# Mutating a minibinder against a bacterial response regulatory domain-containing protein

Target sequence: MKVLLVEDDAGLREGMAELIAEQTPVREAGSVAEALRVLQEESFALVLTDLRIGDSGGGGRIILEAARKRLQPVAIVSASSAEEVVRVLRPHEPDAVLSKPFQIEDMMLLVERFVRLRRDVERLAAGSVPPEDSWTTEPTTGLRLSQRPDGSLWMRLAPGASHRPPVSQGRAALVVEGSLEVDGERRGRDHYFYLAAGPRELRSHEGCLAVSLPLDA

Starting binder: MWELLEYYRRGDKEVWVYFRASGDRIFARIIYRRGSREYTFWFRSKKDEEKLIRKAFRFARKLIR

Structure prediction before any mutation:
């Protein structure tokens, strides 16, 4: 599982990439343009970017927006407080912030958390579907849920059904059967995606079974 | 308590390399300033001081380039 590291300071980027590579493969980008190109080519367990990349210093916002469209999680590295980062990035909210003074251990733990989260949801998606008696019954909405003791949430949507959850915490997710549209972005069987915190719109034309696991499960 | 091992300065970049032993763990801390930005990096090891110090200095030299 790969991490994208975006940092325009070449020495810092190379040093950080070397440390992250001890845990997981790393793709490096030194500019906004390169990061956008790479995001079109690959999917990542985490996009880790400095807030101020590029000519105007607004590059982190551009990268966050691009990763959001591709349903990938984003962590922002910033010299500013987390509160200020969130304010600058509205209406978008990053999935994590490493703010000044950020420590390399915190970065490494964050990377490990997202990589493990993706691995765990992939393992769940390949495993057994929850037993029938664990599912909610909801006769009028076409939505059924099964919340499991391991923290996973399984969702079944009937054809044409939709669900608008208030996602309180980001979740790694996979479609096990059928397909799902997340805020207009389609995901089919076995395609990993990250369901960001906030109001989300989930819709399935053909029906789906999906599983998700929260970041802090 | 942290011991300063090295200080580097080049242009608007500054790097401090600190060392500390605590119990059975050994730590290096690097502070990197570039203009108005400041980053702190921690490296830890169990009892391989030379390897930790080499890793910390390798990282610091990349920063100061």
């Amino acid at each position: 599982m790969k991490v994208l590291l975006v940092e325009d300071d070449a020495g810092l980027r190379e040093g950080m990439a070397e440390l992250i590579a001890e845990q997981t493969p790393v793709r490096e980008a030194g500019s906004v343009a390169e990061a956008l190109r790479v995001l079109q080519e690959e999917s990542f367990a985490l996009v880790l970017t400095d807030l101020r990349i590029g000519d105007s210093g607004g590059g982190g916002r551009i990268i966050l927006e691009a990763a959001r469209k591709r349903l990938q999680p984003v962590a922002i590295v910033s010299a500013s407080s987390a509160e200020e980062v969130v304010r600058v990035l509205r209406p978008h909210e990053p999935d994590a912030v490493l703010s000044k003074p950020f420590q390399i251990e915190d970065m490494m733990l964050l990377v490990e958390r997202f990589v493990r989260l993706r691995r765990d949801v992939e393992r769940l998606a390949a495993g057994s579907v929850p037993p029938e008696d664990s599912w909610t019954t909801e006769p009028t909405t076409g939505l059924r849920l099964s919340q499991r003791p391991d923290g996973s949430l399984w969702m079944r949507l009937a054809p044409g059904a939709s669900h608008r959850p208030p996602v309180s915490q980001g979740r790694a997710a996979l479609v096990v059967e059928g397909s799902l549209e997340v805020d207009g972005e389609r995901r089919g069987r076995d395609h990993y995606f990250y369901l960001a915190a906030g109001p989300r719109e989930l819709r399935s034309h053909e029906g789906c079974l999906a599983v998700s696991l929260p970041l802090d499960a | 308590m942290w011991e300063l091992l090295e200080y580097y300065r080049r242009g608007d970049k500054e790097v401090w390399v600190y060392f500390r032993a605590s119990g059975d763990r050994i730590f290096a801390r690097i502070i990197y300033r570039r203009g108005s930005r400041e980053y702190t990096f921690w490296f830890r090891s169990k009892k391989d001081e030379e390897k930790l110090i080499r890793k910390a200095f390798r990282f610091a030299r990349k920063l100061i380039r």

All structures and binding changes here are computed predictions, not measurements.

## 1. R34V+F41Y

Problem: Binder strand residues Arg34 and Phe41 respectively form a salt bridge with target Asp9 and touch target Leu12, Phe102 and Ile104. Does R34V+F41Y improve predicted binding over the starting design, our current lead?

Solution: No, it declines sharply, and the mutant cannot be placed reliably. Losing the salt bridge or pushing a hydroxyl among nonpolar residues could each be responsible.

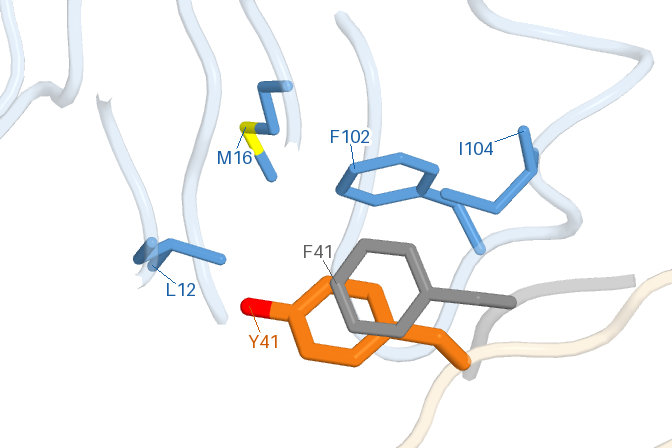
F41Y near target Leu12, Met16, Phe102 and Ile104, with the old side chain gray, the new one orange and target residues blue. Only one of the repeated predictions is pictured each time, with dashes for its possible hydrogen bonds; some don't hold up in repeat predictions, and the text doesn't count them.

## 2. K62L

Problem: Lys62, on the binder's helix, touches target Gly15 and pairs with Glu18. Should K62L strengthen, weaken or preserve binding?

Solution: Weaken it, by this estimate. Leucine touches both residues but offers the carboxylate no polar partner, the likely cost.

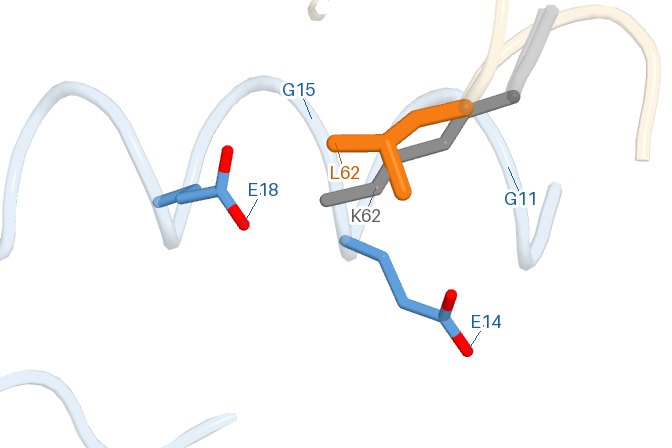
K62L near target Glu14, Gly15 and Glu18.

## 3. R58K

Problem: Binder helix residue Arg58 lies against target Glu18, forming a salt bridge. Is the R58K mutant predicted to bind less or more avidly than the current lead?

Solution: Less avidly. Lysine keeps the salt bridge but loses the packing, suggesting that arginine's broad, flat tip matters alongside its charge.

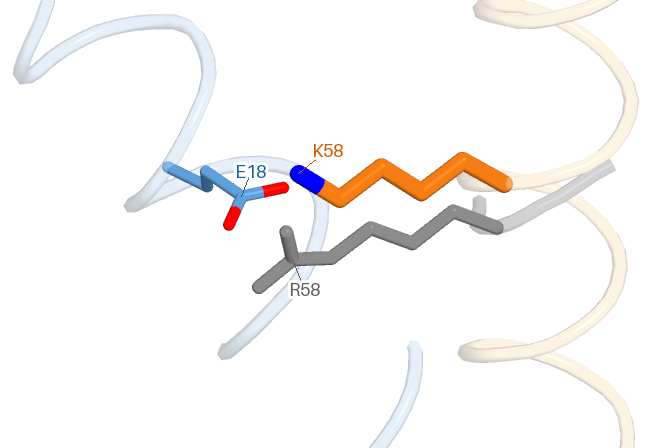
R58K near target Glu18.

## 4. F43W+K55L

Problem: The binder's strand residue Phe43 and helix residue Lys55 both touch target Leu19, and Lys55 pairs with Glu22. Does F43W+K55L improve predicted binding?

Solution: No, it declines. Trp43 meets target Ile104 instead of Leu19, while Leu55 makes no lasting contact. Either change may be to blame.

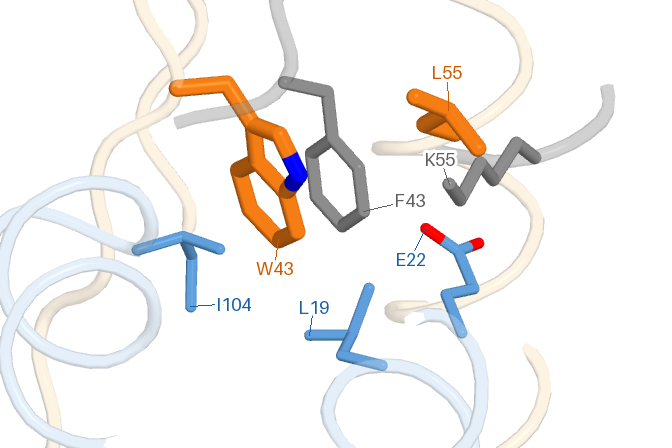
F43W+K55L near target Leu19, Glu22 and Ile104.

## 5. K62H

Problem: Binder Lys62 still touches target Gly15 and pairs with Glu18. What is your estimate for K62H: stronger, weaker or unchanged binding?

Solution: Stronger, by this estimate, and the mutant becomes the current lead. Histidine rests against target Glu14, Gly15 and Glu18 and hydrogen-bonds to Glu18. Its ring apparently covers more of this helix while supplying the polar partner that leucine lacks.

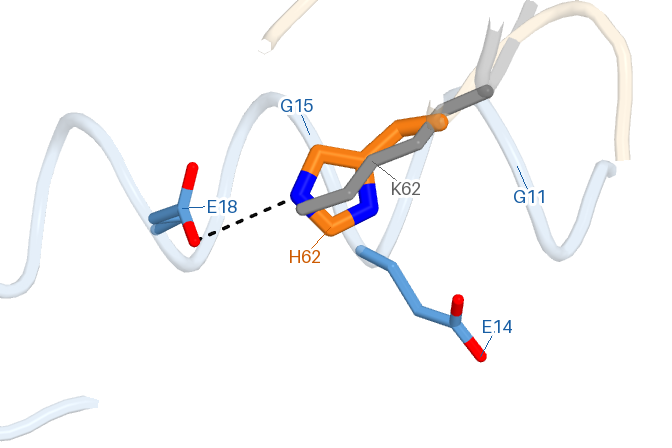
K62H near target Glu14, Gly15 and Glu18.

## 6. L63Q

Problem: Leu63, near the end of the binder's helix, touches target Leu12. Is the L63Q mutant expected to bind less or more avidly?

Solution: Far less avidly, with no dependable placement on the target. A polar amide is probably a poor substitute in this leucine-to-leucine contact.

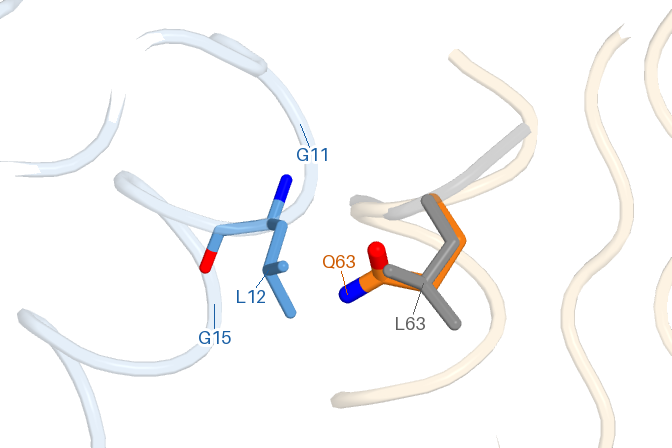
L63Q near target Gly11, Leu12 and Gly15.

## 7. Y39K

Problem: Binder strand residue Tyr39 touches target Leu12 and Lys100. Does Y39K improve predicted binding over the current lead?

Solution: No, it declines. Lysine keeps the Leu12 contact and forms salt bridges with target Glu7 and Asp50, but sits close to Lys100. Repulsion between the lysines may outweigh the new pairings.

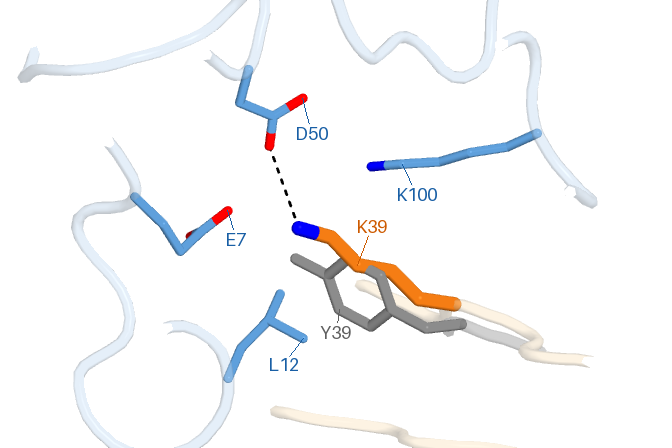
Y39K near target Glu7, Leu12, Asp50 and Lys100.

## 8. K55Y

Problem: Binder Lys55 touches target Leu19 and pairs with Glu22. Should K55Y strengthen, weaken or preserve binding?

Solution: Weaken it greatly, by this estimate. Tyrosine touches and hydrogen-bonds to Glu22, but both it and binder Phe43 lose Leu19. The bulky, neutral ring may disturb local packing as well as removing the charge.

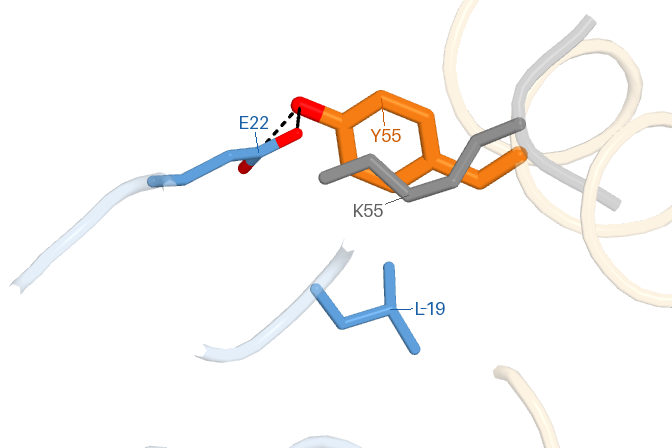
K55Y near target Leu19 and Glu22.

## 9. L63N

Problem: Binder Leu63 still meets target Leu12. Is the L63N mutant predicted to bind less or more avidly?

Solution: Far less avidly, and its position on the target is uncertain. Asparagine is close to leucine in size, so its polarity is the likely trouble.

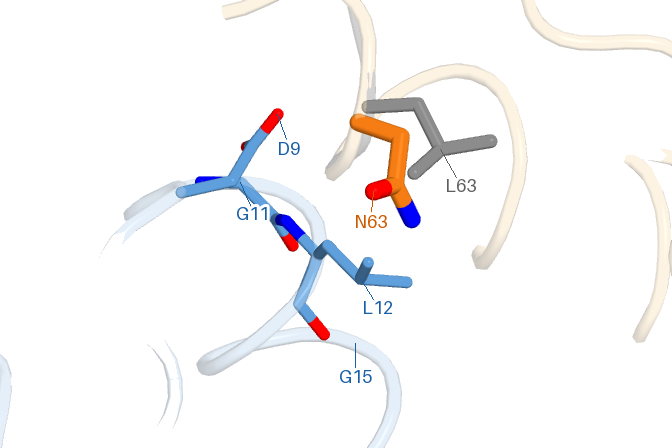
L63N, laid onto the earlier design's pose, near target Gly11, Leu12 and Gly15.

## 10. F41V+W42Y

Problem: On the binder's strand, Phe41 touches target Leu12, Phe102 and Ile104, while Trp42 touches Gln103 and bonds backbone to backbone with Ile104. Does F41V+W42Y improve predicted binding?

Solution: Yes, greatly, making this the current lead. Val41 retains only Ile104, but Tyr42 keeps tryptophan's contacts and adds target Pro101 and a backbone hydrogen bond with Phe102. Binder Arg44 and Phe59 gain contact with target Gln103 and Leu12, respectively, while the binder-to-target pairs Tyr39–Lys100, Phe43–Leu19 and Lys55–Glu22 lapse. Smaller side chains may let the backbones pair more closely, though neither mutation can be credited alone.

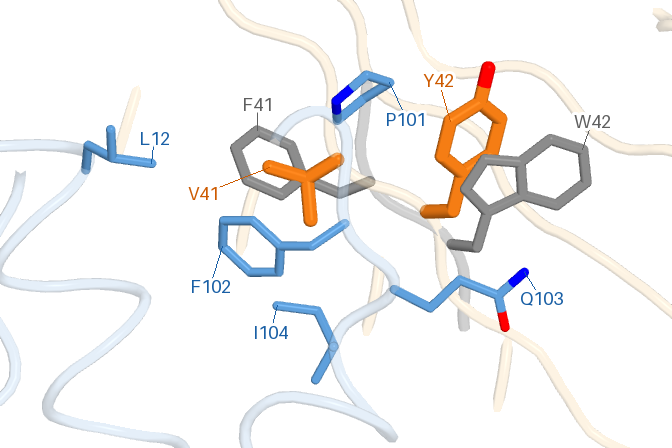
F41V+W42Y near target Leu12, Pro101, Phe102, Gln103 and Ile104.

## 11. F27Y

Problem: Binder strand residue Phe27 has no persistent contact with the target. Should F27Y strengthen, weaken or preserve binding?

Solution: Preserve it, by this estimate, so the current lead stays. Tyrosine makes no lasting contact either. Elsewhere, binder Lys55 regains target Glu22 and binder Arg37 loses target Asp8, changes that may offset each other.

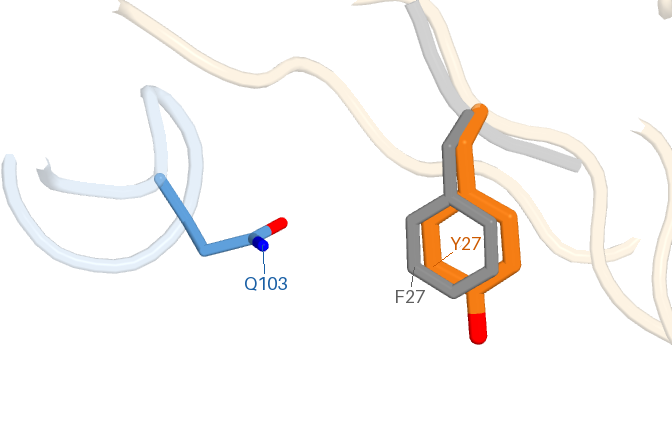
F27Y near target Gln103.

## 12. Y39D

Problem: Binder Tyr39 now touches only target Leu12. Is the Y39D mutant predicted to bind less or more avidly?

Solution: More avidly, and it becomes the current lead. Aspartate gives up Leu12 for a salt bridge with target Lys100. Given lysine's result here, complementing Lys100 is the likely benefit. Binder Arg37, Val41 and Phe43 also gain target Glu7, Phe102 and Leu19, respectively, while binder Lys55 leaves Leu19.

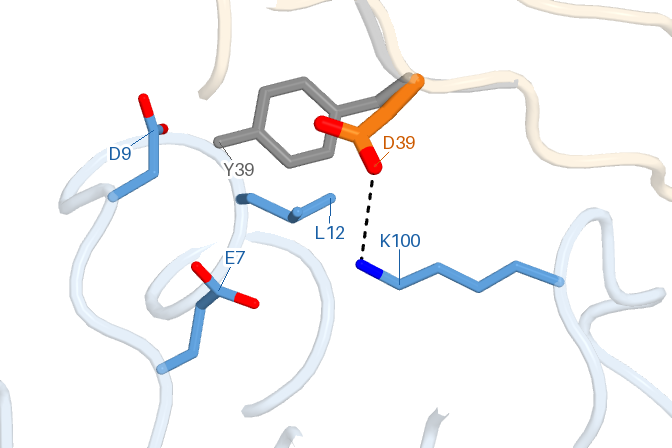
Y39D near target Glu7, Asp9, Leu12 and Lys100.

## 13. F43Y

Problem: Binder Phe43 now touches target Leu19 and Ile104. Does F43Y improve predicted binding?

Solution: No, it declines sharply. Tyrosine keeps only Ile104, and binder Lys55 loses target Glu22, although binder Arg37 gains target Asp50. Like tryptophan, tyrosine adds bulk and a polar group, which this nonpolar patch may not accommodate.

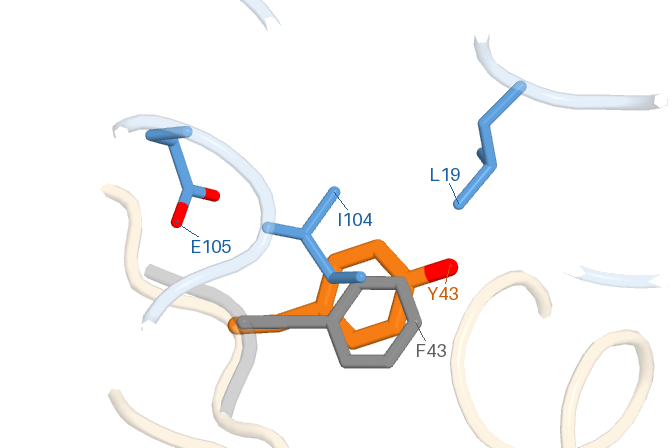
F43Y near target Leu19, Ile104 and Glu105.

## 14. R58K+F59N

Problem: On the binder's helix, Arg58 pairs with target Glu18, and Phe59 covers target Leu12, Gly15, Met16 and Leu19. Should R58K+F59N strengthen, weaken or preserve binding?

Solution: Weaken it greatly, by this estimate, leaving no trustworthy binding arrangement. R58K alone hurt an earlier lead, and losing the hydrophobic ring probably compounds the damage, though F59N is not tested separately.

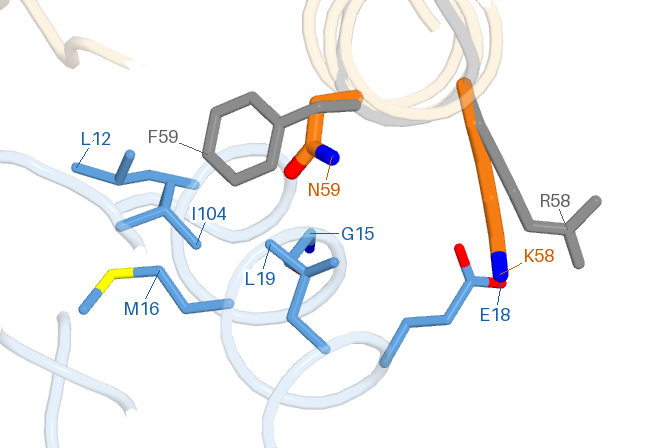
R58K+F59N, laid onto the earlier design's pose, near target Leu12, Gly15, Met16, Glu18 and Leu19.

## 15. Y42F

Problem: Binder Tyr42 touches target Pro101 and Gln103 and forms backbone hydrogen bonds with Phe102 and Ile104. Is the Y42F mutant expected to bind less or more avidly?

Solution: About equally avidly, so Tyr42 stays. Phenylalanine keeps all these contacts, suggesting that the hydroxyl is dispensable.

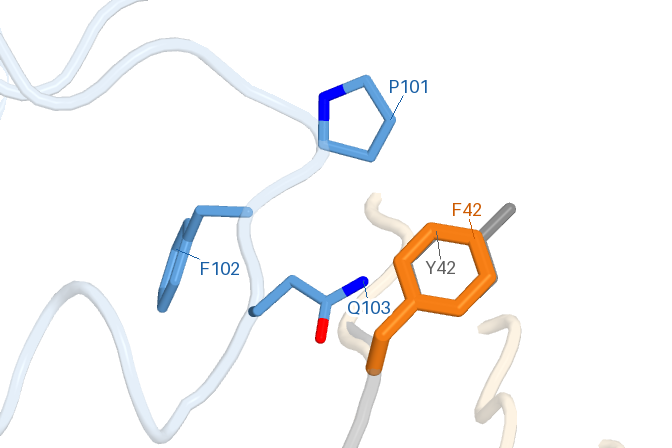
Y42F near target Pro101, Phe102 and Gln103.

## 16. K55R

Problem: Binder Lys55 forms a salt bridge with target Glu22. Does K55R improve predicted binding?

Solution: No, it is on a par, and Lys55 stays. Arginine keeps the salt bridge and reaches target Leu19, while binder Arg44 loses a backbone hydrogen bond to target Glu105. Either positive side chain seems to serve.

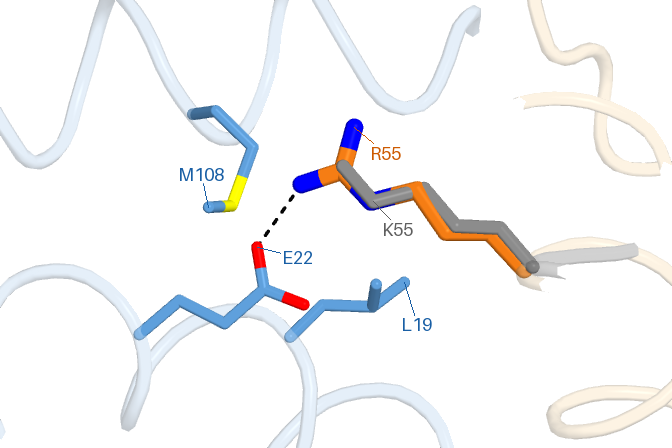
K55R near target Leu19, Glu22 and Met108.

## 17. Y8Q

Problem: Tyr8, on the binder's first strand, makes no lasting contact with the target. Should Y8Q strengthen, weaken or preserve binding?

Solution: Preserve it, by this estimate, and the current lead stays. Glutamine also remains clear of the target, which probably explains the indifference.

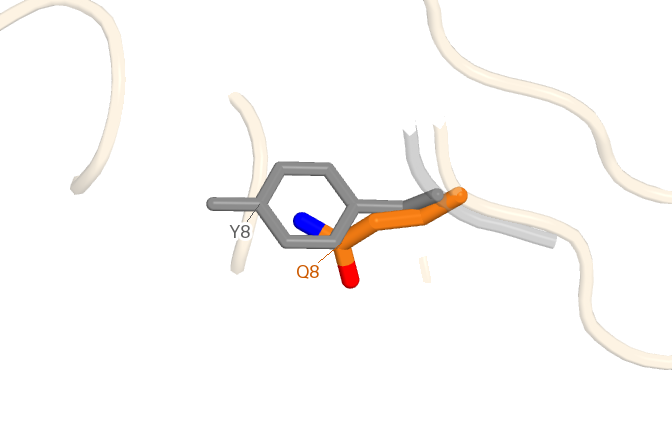
Y8Q, with no target residue close enough to be drawn.

## 18. L63M

Problem: Binder Leu63 rests against target Leu12. Is the L63M mutant predicted to bind less or more avidly?

Solution: Far less avidly. Methionine only grazes target Gly11 and Leu12, although binder Arg37 and Phe59 gain target Asp9 and Ile104, respectively. Since methionine is also nonpolar, leucine's branched shape appears to matter as well as its hydrophobicity.

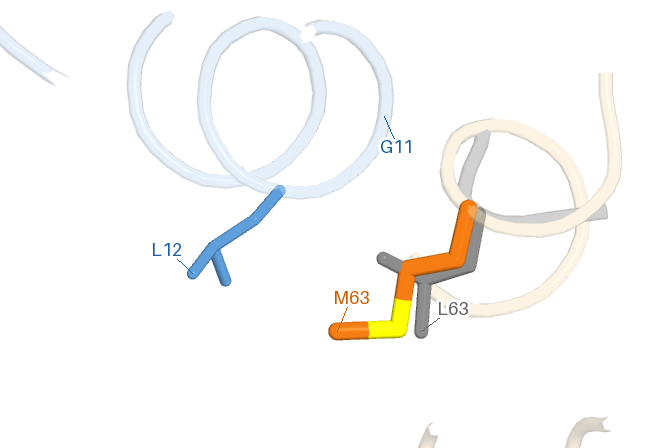
L63M near target Gly11 and Leu12.

## The best design and what the target wants

The best design carries Y39D+F41V+W42Y+K62H. Its interface is modelled with confidence, and its predicted binding is far better than the start's.

Final binder: MWELLEYYRRGDKEVWVYFRASGDRIFARIIYRRGSREDTVYFRSKKDEEKLIRKAFRFARHLIR

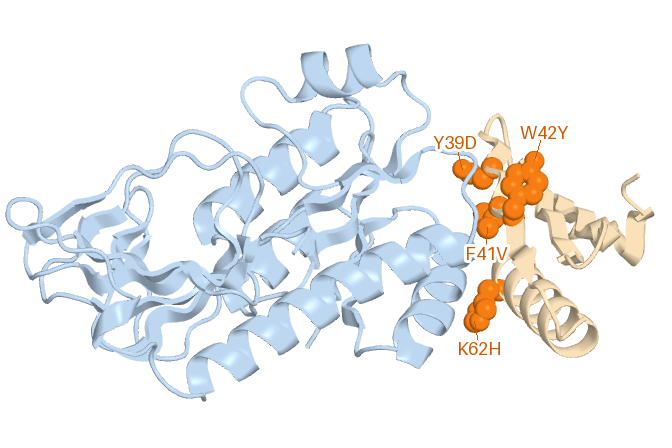
The whole final complex, with the target pale blue, the binder pale orange and side chains that differ from the start as orange spheres.

The predictions favor a binder strand that pairs with the backbone of target Phe102 and Ile104, carrying a compact valine at 41 together with tyrosine or phenylalanine at 42. They also favor a nonpolar center, with binder Phe43, Phe59 and Leu63 covering target Leu12, Gly15, Met16, Leu19 and Ile104.

Around that center, they favor complementary polar groups on the binder: aspartate at 39 for target Lys100, lysine or arginine at 55 for Glu22, and arginine at 58 and histidine at 62 for Glu18. Binder Arg34, Arg37, Arg44 and Arg65 meet further acidic residues, though none is mutated alone.

The predictions argue against a positive charge at binder position 39, larger or more polar rings at 43, neutral residues at 55, lysine at 58, a purely nonpolar side chain at 62, and replacing Leu63, even with methionine.